User: Which surface of the bacterial putative oxidoreductase YjmC does this 77-residue minibinder cover?

Target: MQRYSKSQLYSLVEKMFLKAGCSTENAATVASMLIAAEMRGIPSHGLMRIKDYIGLWQKGRMNMSPDLKIVHETPSTATVDGDLAPGMVAGKFAMELAIRKAEQVGSGWVAVRNSNHFGIAGFYTMMAAEHDMIGFAMTNANALVAPTFSTDRMLGTNPIAFTIPGKEEPAFTADFATTPIARGKLELMEKQGKESPQGFVQDAEGNSTTDPSVLRRGGAILPLGGDYEHASHKGYCLGAMVDILSAVLAGANFGPFVPPQVAYLDPKPGAPGAGLGHFFGAIRIDGFRPVDEVKEYMDLWIRTFRQSKAAEGRERVIIPGEPEIAREKEYLRDGIPVVPQVWQELVATAGSLGLSEEELLG

Starting binder: SDEFIDTVFDLLDQSGYEIDYYELEKYIRSYDDPEELKEYLESVFEYVLNGEEHKDILDEALEFLDDDKIEDYIENK

Predicted starting complex, target first:
């Protein structure tokens, strides 16, 4: 497996998005988010997304020269129209707006419509933490998950991210889907002849199963929690709240109307909203106590939880964000591993933009 | 027929690109007009099989999408 430096891959992504018509600033934003995902060990939201984004742009579904607009505003809230921007371009704009409002009035909350896939939600919450704020980020996604008691796919993976800074300790960053598993992992299990864990999928009749192939035959992913006996209705509530905050507030497409974020599937005509939706929040931590008192207490929280006794067979309790920081240190030292298949797709996509492999690396 | 869709999926699977075949099958089956289905599938093949390493497979896929095969699928679905 070939490894590439962070700076190599960052420059590569910038070149590709400049060729797709991004401004220098927007190409840097796309590169920042995608390489942050790679550096943090989340390749599903890194380089492999570039084929999807370029394909959407080529079909007129992603606008590389957007005119982002604040369409509704109060001192602490706003709605932004993303103009079909790459989601990280709209998301950076919206989180910066939330941060500015928080600076002025204590908290800022921004909903986005008419957007696209925005990568990892933690990217945006960590922006707020750099300003001594709690950050929130959410997005809806195309429907894969059945509500509790339904057989219909009505909700996406619908992640929730939350970050709060420490003083000496790294920030606490939670970034999780409201589902037990991603589609791609289920497909890998199917190809390997493996069963999925109980409580991750249901068949077309709504019965929980360990057969990952049911997803190809009208099945669905279950909410976080699994089946009803294991409290799937709570995971359904979380996913539904994400969909409402991300879409209903802004006028984006909700639930089953969320457009597919791949170029080979067309959006349904007559959808009631505009594009993909996002929701961002920033809260000043000094709104509750002096900033250093909060951050010192956050350090104590982190150390207290990290020191809790690990169960037999486990090394230690994990503070959310720690594995990603460890991966970032490793990749900064050793380079980012890129699977050969992903590299081949990247070179082919670059070729469609008129860039050779040598130009990508040069 | 299932054979037509199976062949389309077999050709696409040679790309190694991750595809939501459940949704793709629903889209394929939703078409009633042979010309619209042909145009759609040609665009999918061209997008998915876009690298030089896939050129021969892309040519095979585009030849598979002749008018007779598409019309036969539509009539018998």
């Amino acid at each position: 497996m070939q490894r590439y430096s962070k700076s190599q891959l960052y420059s590569l992504v910038e070149k590709m998005f400049l060729k797709a018509g991004c401004s220098t600033e927007n190409a840097a934003t796309v590169a920042s988010m995608l390489i942050a995902a790679e550096m943090r060990g989340i390749p599903s939201h890194g380089l492999m997304r570039i084929k999807d984004y370029i394909g959407l742009w080529q079909k007129g579904r992603m606008n590389m020269s957007p005119d982002l607009k604040i369409v509704h505003e109060t001192p602490s809230t706003a709605t932004v129209d993303g103009d079909l921007a790459p989601g990280m371009v709209a998301g950076k704009f919206a989180m910066e707006l939330a941060i500015r409002k928080a600076e002025q009035v204590g908290s800022g909350w921004v909903a986005v419509r008419n957007s696209n896939h925005f990568g990892i939600a933690g990217f945006y919450t960590m922006m707020a933490a750099e300003h001594d704020m709690i950050g929130f980020a959410m997005t809806n996604a195309n429907a894969l998950v059945a509500p509790t008691f339904s057989t219909d796919r009505m909700l996406g993976t619908n992640p929730i991210a939350f970050t709060i800074p420490g003083k000496e300790e790294p920030a606490f960053t939670a970034d999780f889907a409201t589902t037990p598993i991603a589609r791609g992992k289920l497909e890998l299990m199917e190809k390997q002849g493996k069963e999925s864990p109980q409580g991750f999928v249901q068949d077309a009749e709504g019965n929980s199963t360990t057969d990952p192939s049911v997803l190809r035959r009208g099945g669905a992913i279950l909410p976080l929690g699994g089946d009803y006996e294991h409290a799937s209705h709570k995971g359904y509530c979380l996913g539904a709240m994400v969909d409402i905050l991300s879409a209903v507030l802004a006028g984006a497409n909700f639930g089953p109307f969320v457009p597919p974020q791949v170029a080979y599937l067309d959006p349904k005509p007559g959808a009631p909203g505009a594009g993909l939706g996002h929701f961002f929040g920033a809260i000043r931590i000094d709104g509750f106590r002096p900033v250093d008192e909060v951050k010192e207490y956050m350090d104590l929280w982190i150390r207290t939880f990290r020191q809790s006794k690990a169960a037999e067979g486990r090394e230690r309790v994990i503070i959310p964000g720690e594995p990603e920081i460890a991966r970032e240190k490793e990749y900064l030292r050793d380079g980012i591993p890129v699977v050969p298949q992903v590299w081949q797709e990247l070179v082919a996509t670059a070729g469609s933009l008129g860039l050779s492999e040598e130009e990508l690396l040069g | 027929s299932d054979e037509f869709i199976d062949t389309v999926f077999d050709l696409l699977d040679q790309s190694g690109y991750e595809i939501d075949y459940y949704e793709l099958e629903k889209y394929i089956r939703s078409y009633d007009d042979p010309e619209e289905l042909k145009e759609y599938l040609e665009s999918v093949f061209e997008y998915v099989l876009n690298g030089e390493e896939h050129k021969d497979i892309l040519d095979e896929a585009l030849e598979f999408l002749d008018d007779d095969k598409i019309e036969d699928y539509i009539e018998n679905k």

Expert: It covers the target loop from Ala263 to Asp266 and charged side chains around it, including Lys51, Asp52, Arg153, Arg183 and Arg216. All structures and binding effects here are inferred by computation, not observed. Each design adds substitutions to the baseline, the best binder so far.

User: Suppose Tyr21Phe and Leu24Lys are introduced into the binder. What happens to its binding?

Expert: It is predicted to weaken greatly, so the starting binder remains the baseline. There, Tyr21 rests against target Arg216 and Leu24 grazes target Leu265. The variant cannot be placed reliably on the target, so no new contacts explain the loss.

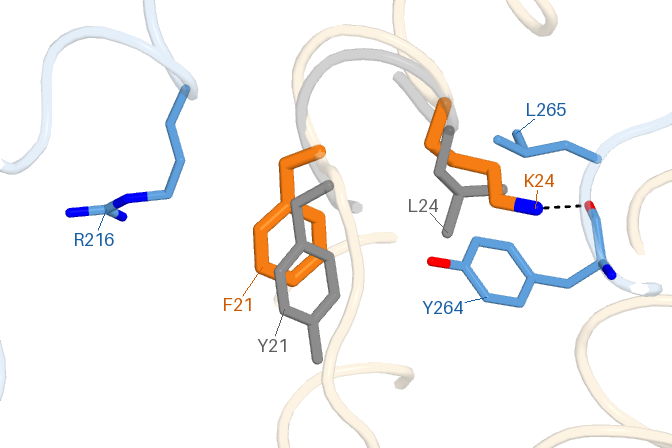
Tyr21Phe and Leu24Lys, with old side chains in gray, new ones in orange, and target Arg216, Tyr264 and Leu265 in blue. In every panel, a dashed line is a polar contact in that particular model; a bond that most other predictions lack is treated as absent in the text.

User: How does Glu53Asp alter the interaction?

Expert: It leaves the modelled interaction about the same and is not kept. Either acidic side chain in this binder loop only brushes target Gln344, so shortening it seems to matter little.

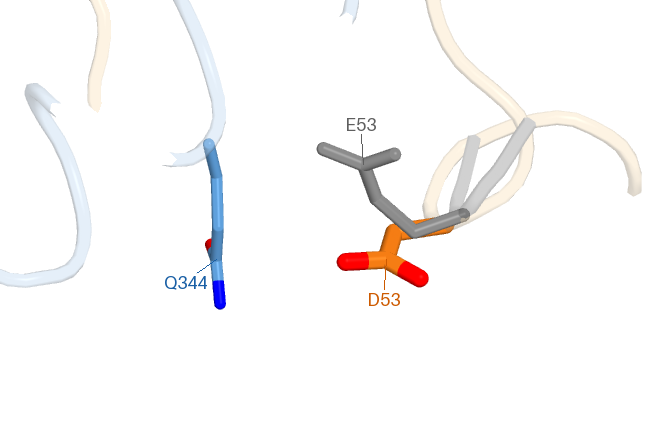
Glu53Asp beside target Gln344.

User: Do Ser15Tyr and Glu18Val make the association less stable?

Expert: Yes, far less stable in the prediction, and the baseline stands. Binder position 15, in helix 1, stays marginal to the interface. In the following loop, valine removes a like charge near target Glu187 but hardly reaches target Met48, Arg183 and Tyr264. These contacts do not explain so large a loss.

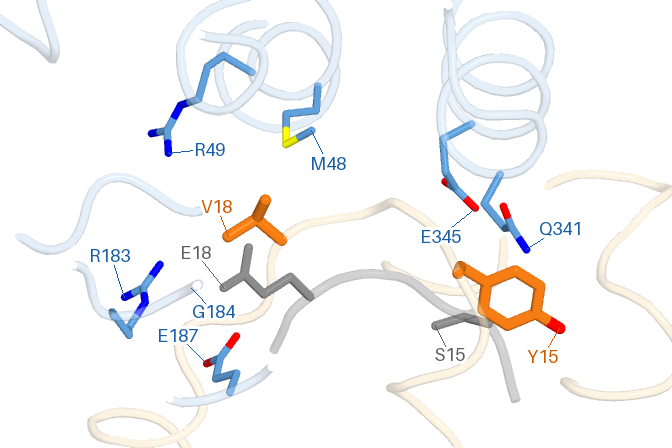
Ser15Tyr and Glu18Val with target Met48, Arg183, Glu187, Gln341 and Glu345.

User: Would dropping Ser43Phe from the panel mean missing a better binder?

Expert: Yes, it is predicted to bind better and becomes the baseline. The serine in binder helix 3 has no lasting target contact, whereas phenylalanine lies against target Lys59 and Ala263. The ring probably helps by covering the alanine methyl group and the hydrocarbon part of the lysine.

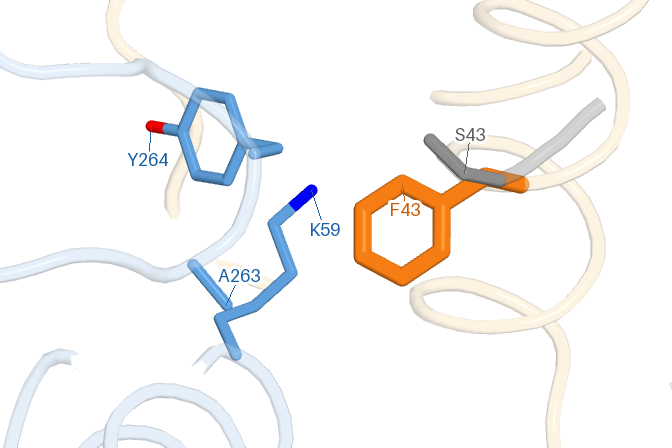
Ser43Phe with target Lys59, Ala263 and Tyr264.

User: Is the Tyr17Phe variant a stronger or a weaker candidate?

Expert: Much weaker, by prediction, so tyrosine stays. This binder loop residue nestles against target Lys51 and Tyr264 and hydrogen-bonds to target Asp52. Phenylalanine retains only the lysine contact. Since the two differ by just a hydroxyl, its bond to the aspartate likely anchors the ring.

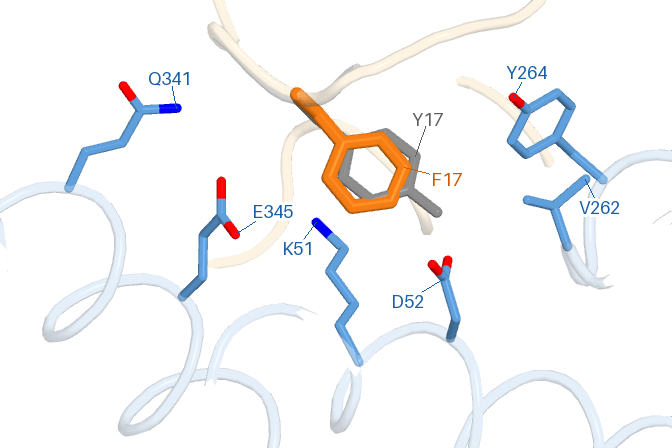
Tyr17Phe with target Lys51, Asp52 and Tyr264.

User: Suppose Tyr22Leu, Tyr47Leu and Asn50Val go in together. What happens?

Expert: Binding is expected to fall sharply, and none is kept. In the baseline, Tyr22 in helix 2 meets target Arg153, Arg216 and Gly218. Binder Tyr47 in helix 3 covers target Lys51, Gly55 and Ala263, and both it and binder Asn50 hydrogen-bond to that lysine. No dependable bound structure emerges for the variant. Losing rings and polar groups together may be responsible, but no substitution can be singled out.

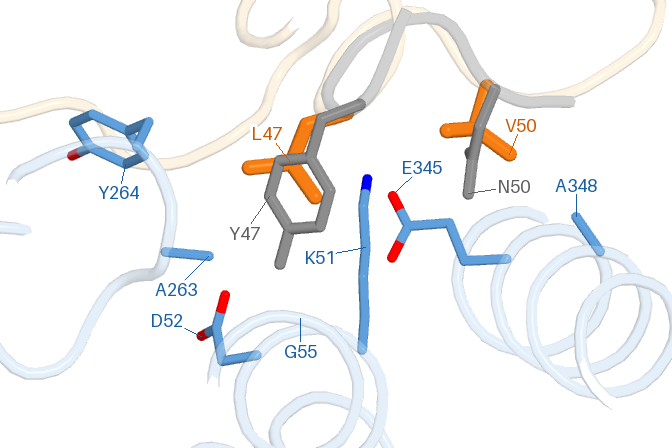
Tyr47Leu and Asn50Val with target Lys51, Gly55 and Ala263.

User: How do Tyr17Phe and Asn50Asp alter the interaction?

Expert: The computed interaction is greatly diminished, leaving the baseline unchanged. In the loop after binder helix 3, Asp50 turns a hydrogen bond with target Lys51 into a salt bridge. Binder Phe17 now keeps its packing against target Lys51 and Tyr264 but again lacks the bond to Asp52. That supports the inference that the hydroxyl matters, and the salt bridge apparently cannot replace it.

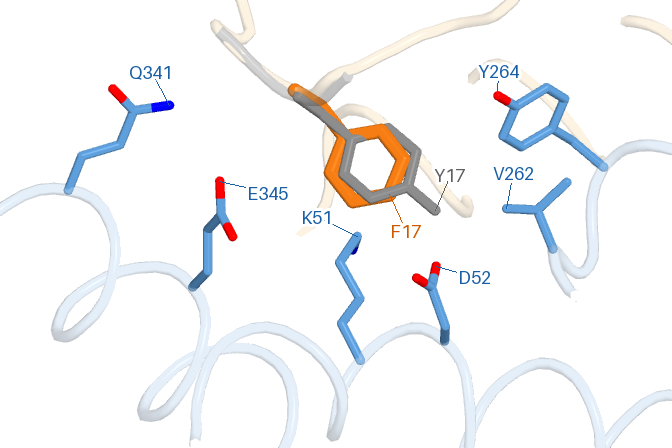
Tyr17Phe among target Lys51, Asp52, Val262 and Tyr264.

User: Do Glu18Asp and Tyr47Met make the association less stable?

Expert: Yes, predicted stability drops steeply, so neither carries forward. Binder Asp18 forms a salt bridge with target Arg183, where glutamate simply packs, but remains near target Glu187. Binder Met47 lies against target Ala263 and Tyr264, giving up the tyrosine's contacts with Lys51 and Gly55. A flexible chain may be a poor replacement for a flat ring here, though the two substitutions are not separated.

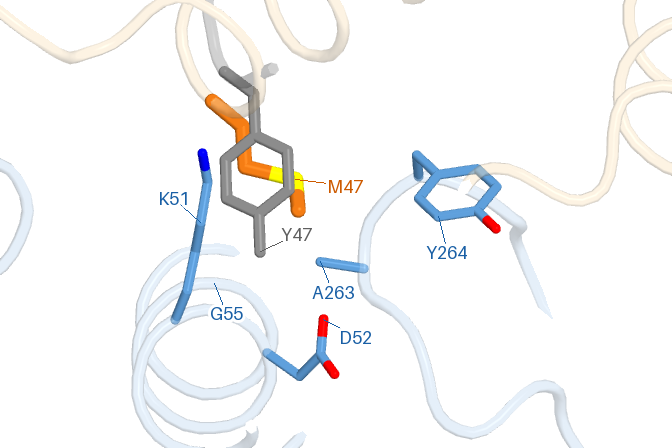
Tyr47Met with target Lys51, Gly55, Ala263 and Tyr264.

User: Would skipping the design with Glu35Lys, Tyr47Phe and Gly51Thr mean missing a better binder?

Expert: Yes, it is modelled to bind better, and all three enter the baseline. Binder Phe47 loses the hydroxyl's bond to the backbone of target Lys51 but still covers Lys51, Gly55 and Ala263, suggesting that the ring is what counts. In the binder loop, Gly51 scarcely reaches target Ala348, while Thr51 settles against target Gln344 and Glu345. Binder position 35 has no steady contact either way. The threonine's added surface is a plausible contributor, but it is not isolated.

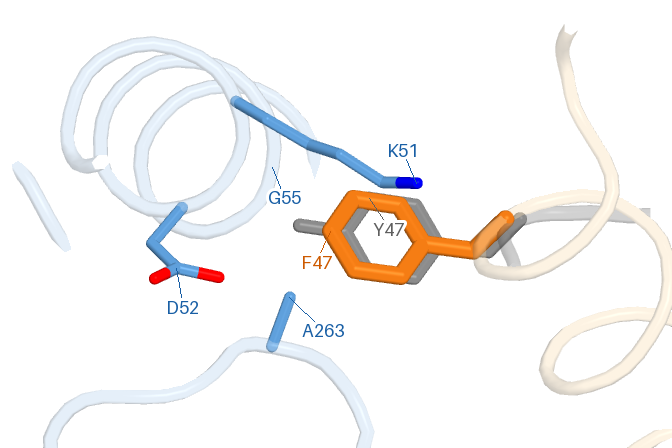
Tyr47Phe with target Lys51, Asp52, Gly55 and Ala263.

User: Do Glu18Leu and Glu53Ser make a stronger or a weaker candidate?

Expert: Neither; predicted binding is about equal, and the baseline holds. Binder Glu18 currently has a salt bridge to target Arg183 and a hydrogen bond to the Gly184 backbone, but sits near the like charge of Glu187. Leucine packs against all three, perhaps trading away attraction and repulsion together. Binder Ser53 turns a faint contact with target Gln344 into a hydrogen bond.

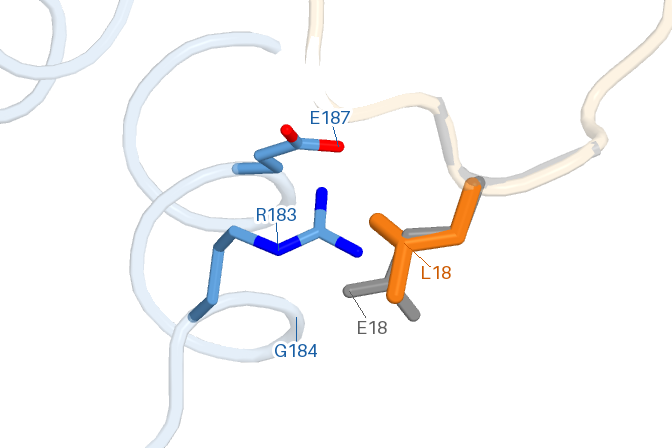
Glu18Leu with target Arg183, Gly184 and Glu187.

User: Suppose the binder takes Val44Trp and Val48Trp. How does binding respond?

Expert: It is predicted to weaken severely, so both helix 3 valines stay. Binder Val44 touches target Tyr264, and Trp44 spreads onto Lys59 and Ala263 too. Binder Trp48 keeps the backbone bond to target Lys51 and also reaches Tyr264. Meanwhile, binder Phe43 loses target Lys59 and Ala263, and binder Tyr17 loses target Tyr264. The bulky tryptophans appear to displace rings that already fit.

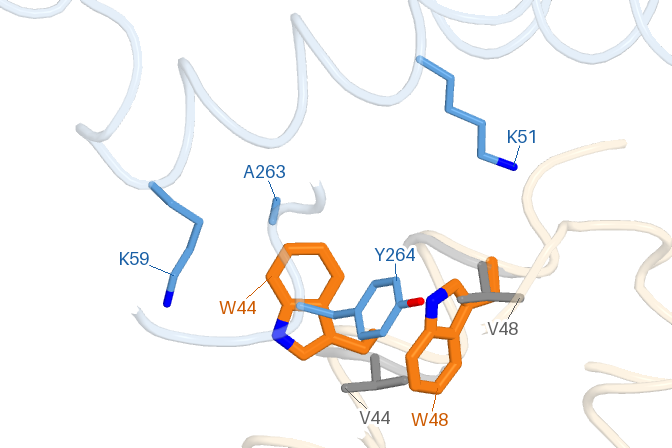
Val44Trp and Val48Trp with target Lys51, Lys59, Ala263 and Tyr264.

User: How does Ser30Thr alter the interaction?

Expert: The computed interaction is essentially unaltered, and serine stays. Neither residue at this spot in binder helix 2 steadily contacts the target, so the extra methyl group probably has nothing to cover.

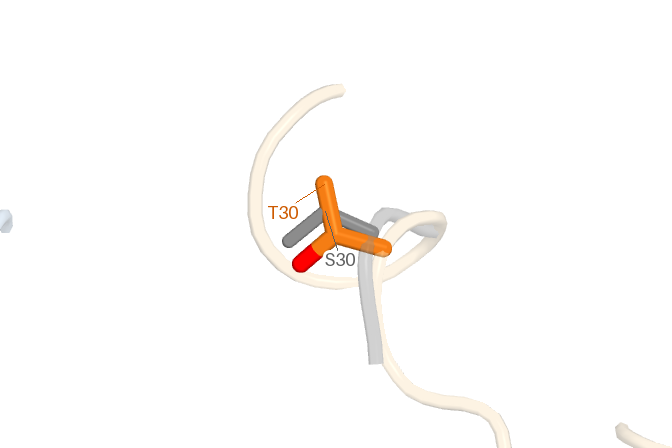
Ser30Thr, with no target residue near enough to draw.

User: Does Ile70Val make the association less stable?

Expert: No, predicted stability is about the same, and the baseline is retained. Both side chains sit in binder helix 5 without engaging the target, and the slightly smaller one seems tolerated.

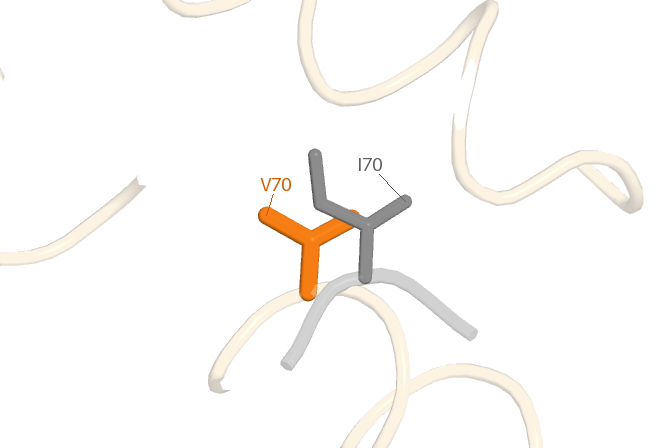
Ile70Val, with no target residue within drawing range.

User: Would leaving out the design with Tyr22Ser, Tyr27Arg and Thr51His mean missing a better binder?

Expert: No, leave it out; expected binding declines. Binder Tyr22 lies across target Arg153, Arg216, Arg217 and Gly218, a patch that serine only skims. Also in helix 2, Arg27 keeps the tyrosine's contact with target Leu265 and adds a salt bridge to Asp266. Binder His51 meets target Gln344 and Glu345 as threonine does. Losing the broad ring against the arginines may outweigh the new charge pair.

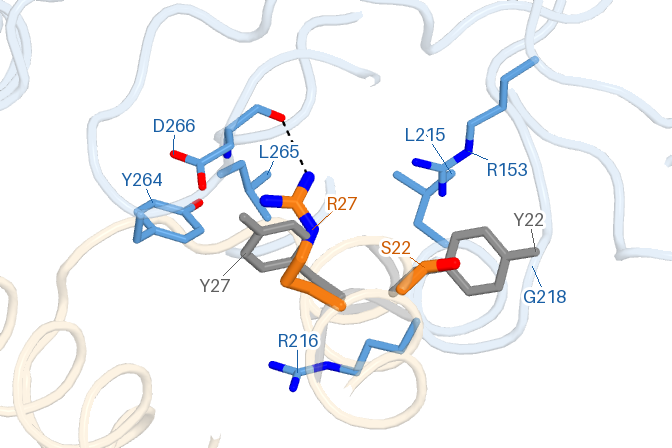
Tyr22Ser and Tyr27Arg with target Arg153, Arg216, Gly218, Leu265 and Asp266.

User: Is the variant with Tyr27Lys and His54Asn a stronger or a weaker candidate?

Expert: Stronger, according to the prediction, and it becomes the baseline. Binder Tyr27 leans on target Leu265 and Asp266 and hydrogen-bonds to the aspartate. Lysine exchanges those contacts for a salt bridge to it. Binder loop position 54 has no persistent contact before or after, and binder Val44 slips off target Tyr264. Charge pairing may help, but the earlier Arg27 design also has it and fares worse, and neither substitution at 27 appears alone.

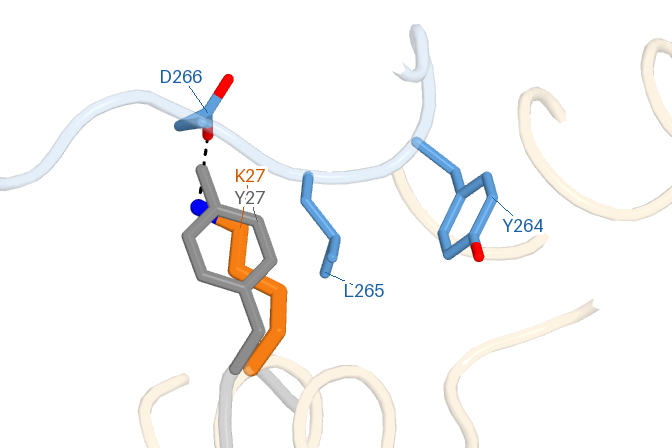
Tyr27Lys with target Tyr264, Leu265 and Asp266.

User: Suppose Ser15Asp and Phe43Tyr are introduced. What happens to binding?

Expert: It is predicted to weaken, so neither is kept. Binder Asp15, like serine, only grazes target Gln341. Binder Tyr43 retains target Lys59 and Ala263 but loses Tyr264, which Phe43 reaches in this baseline. The hydroxyl may suit that largely nonpolar contact poorly, although the added charge at position 15 could also contribute.

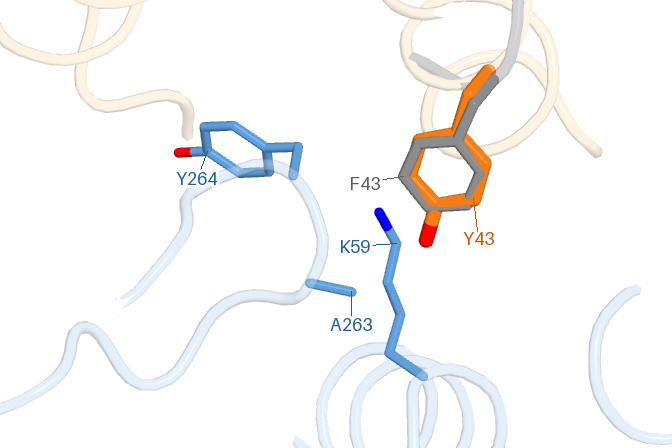
Phe43Tyr with target Lys59, Ala263 and Tyr264.

User: Which design is best overall?

Expert: The one carrying Tyr27Lys, Glu35Lys, Ser43Phe, Tyr47Phe, Gly51Thr and His54Asn. Its predicted binding is far better than the starting binder's, and its interface is modelled with confidence.

Final binder: SDEFIDTVFDLLDQSGYEIDYYELEKKIRSYDDPKELKEYLEFVFEFVLNTEENKDILDEALEFLDDDKIEDYIENK

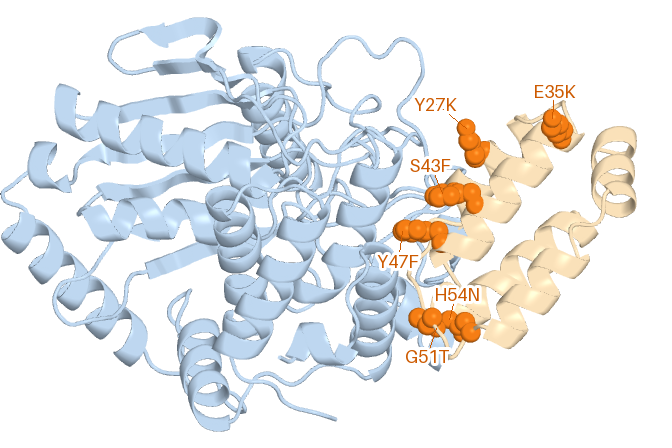
The whole final complex, with the target in pale blue, the binder in pale orange and side chains that differ from the start as orange spheres.

User: What does this target want from a binder?

Expert: The predictions favor aromatic rings around target Lys51, Ala263 and Tyr264. Single substitutions give the clearest evidence: tyrosine at binder position 17, bonding to target Asp52, and phenylalanine at 43, against target Lys59 and Ala263.

Combined substitutions suggest a ring at binder position 47, where the hydroxyl seems dispensable, tyrosine at 22 against the target's arginines, lysine at 27 opposite target Asp266, and threonine at 51 against target Gln344 and Glu345. Binder Asp20 and Tyr40 also hydrogen-bond to target Tyr264, but neither is varied.

The predictions argue against removing the hydroxyl at binder position 17 and, less directly, against replacing the rings at 22 and 47 with nonaromatic side chains or crowding 44 and 48 with tryptophans. Conservative substitutions away from the interface, as at 30 and 70, are expected to change little.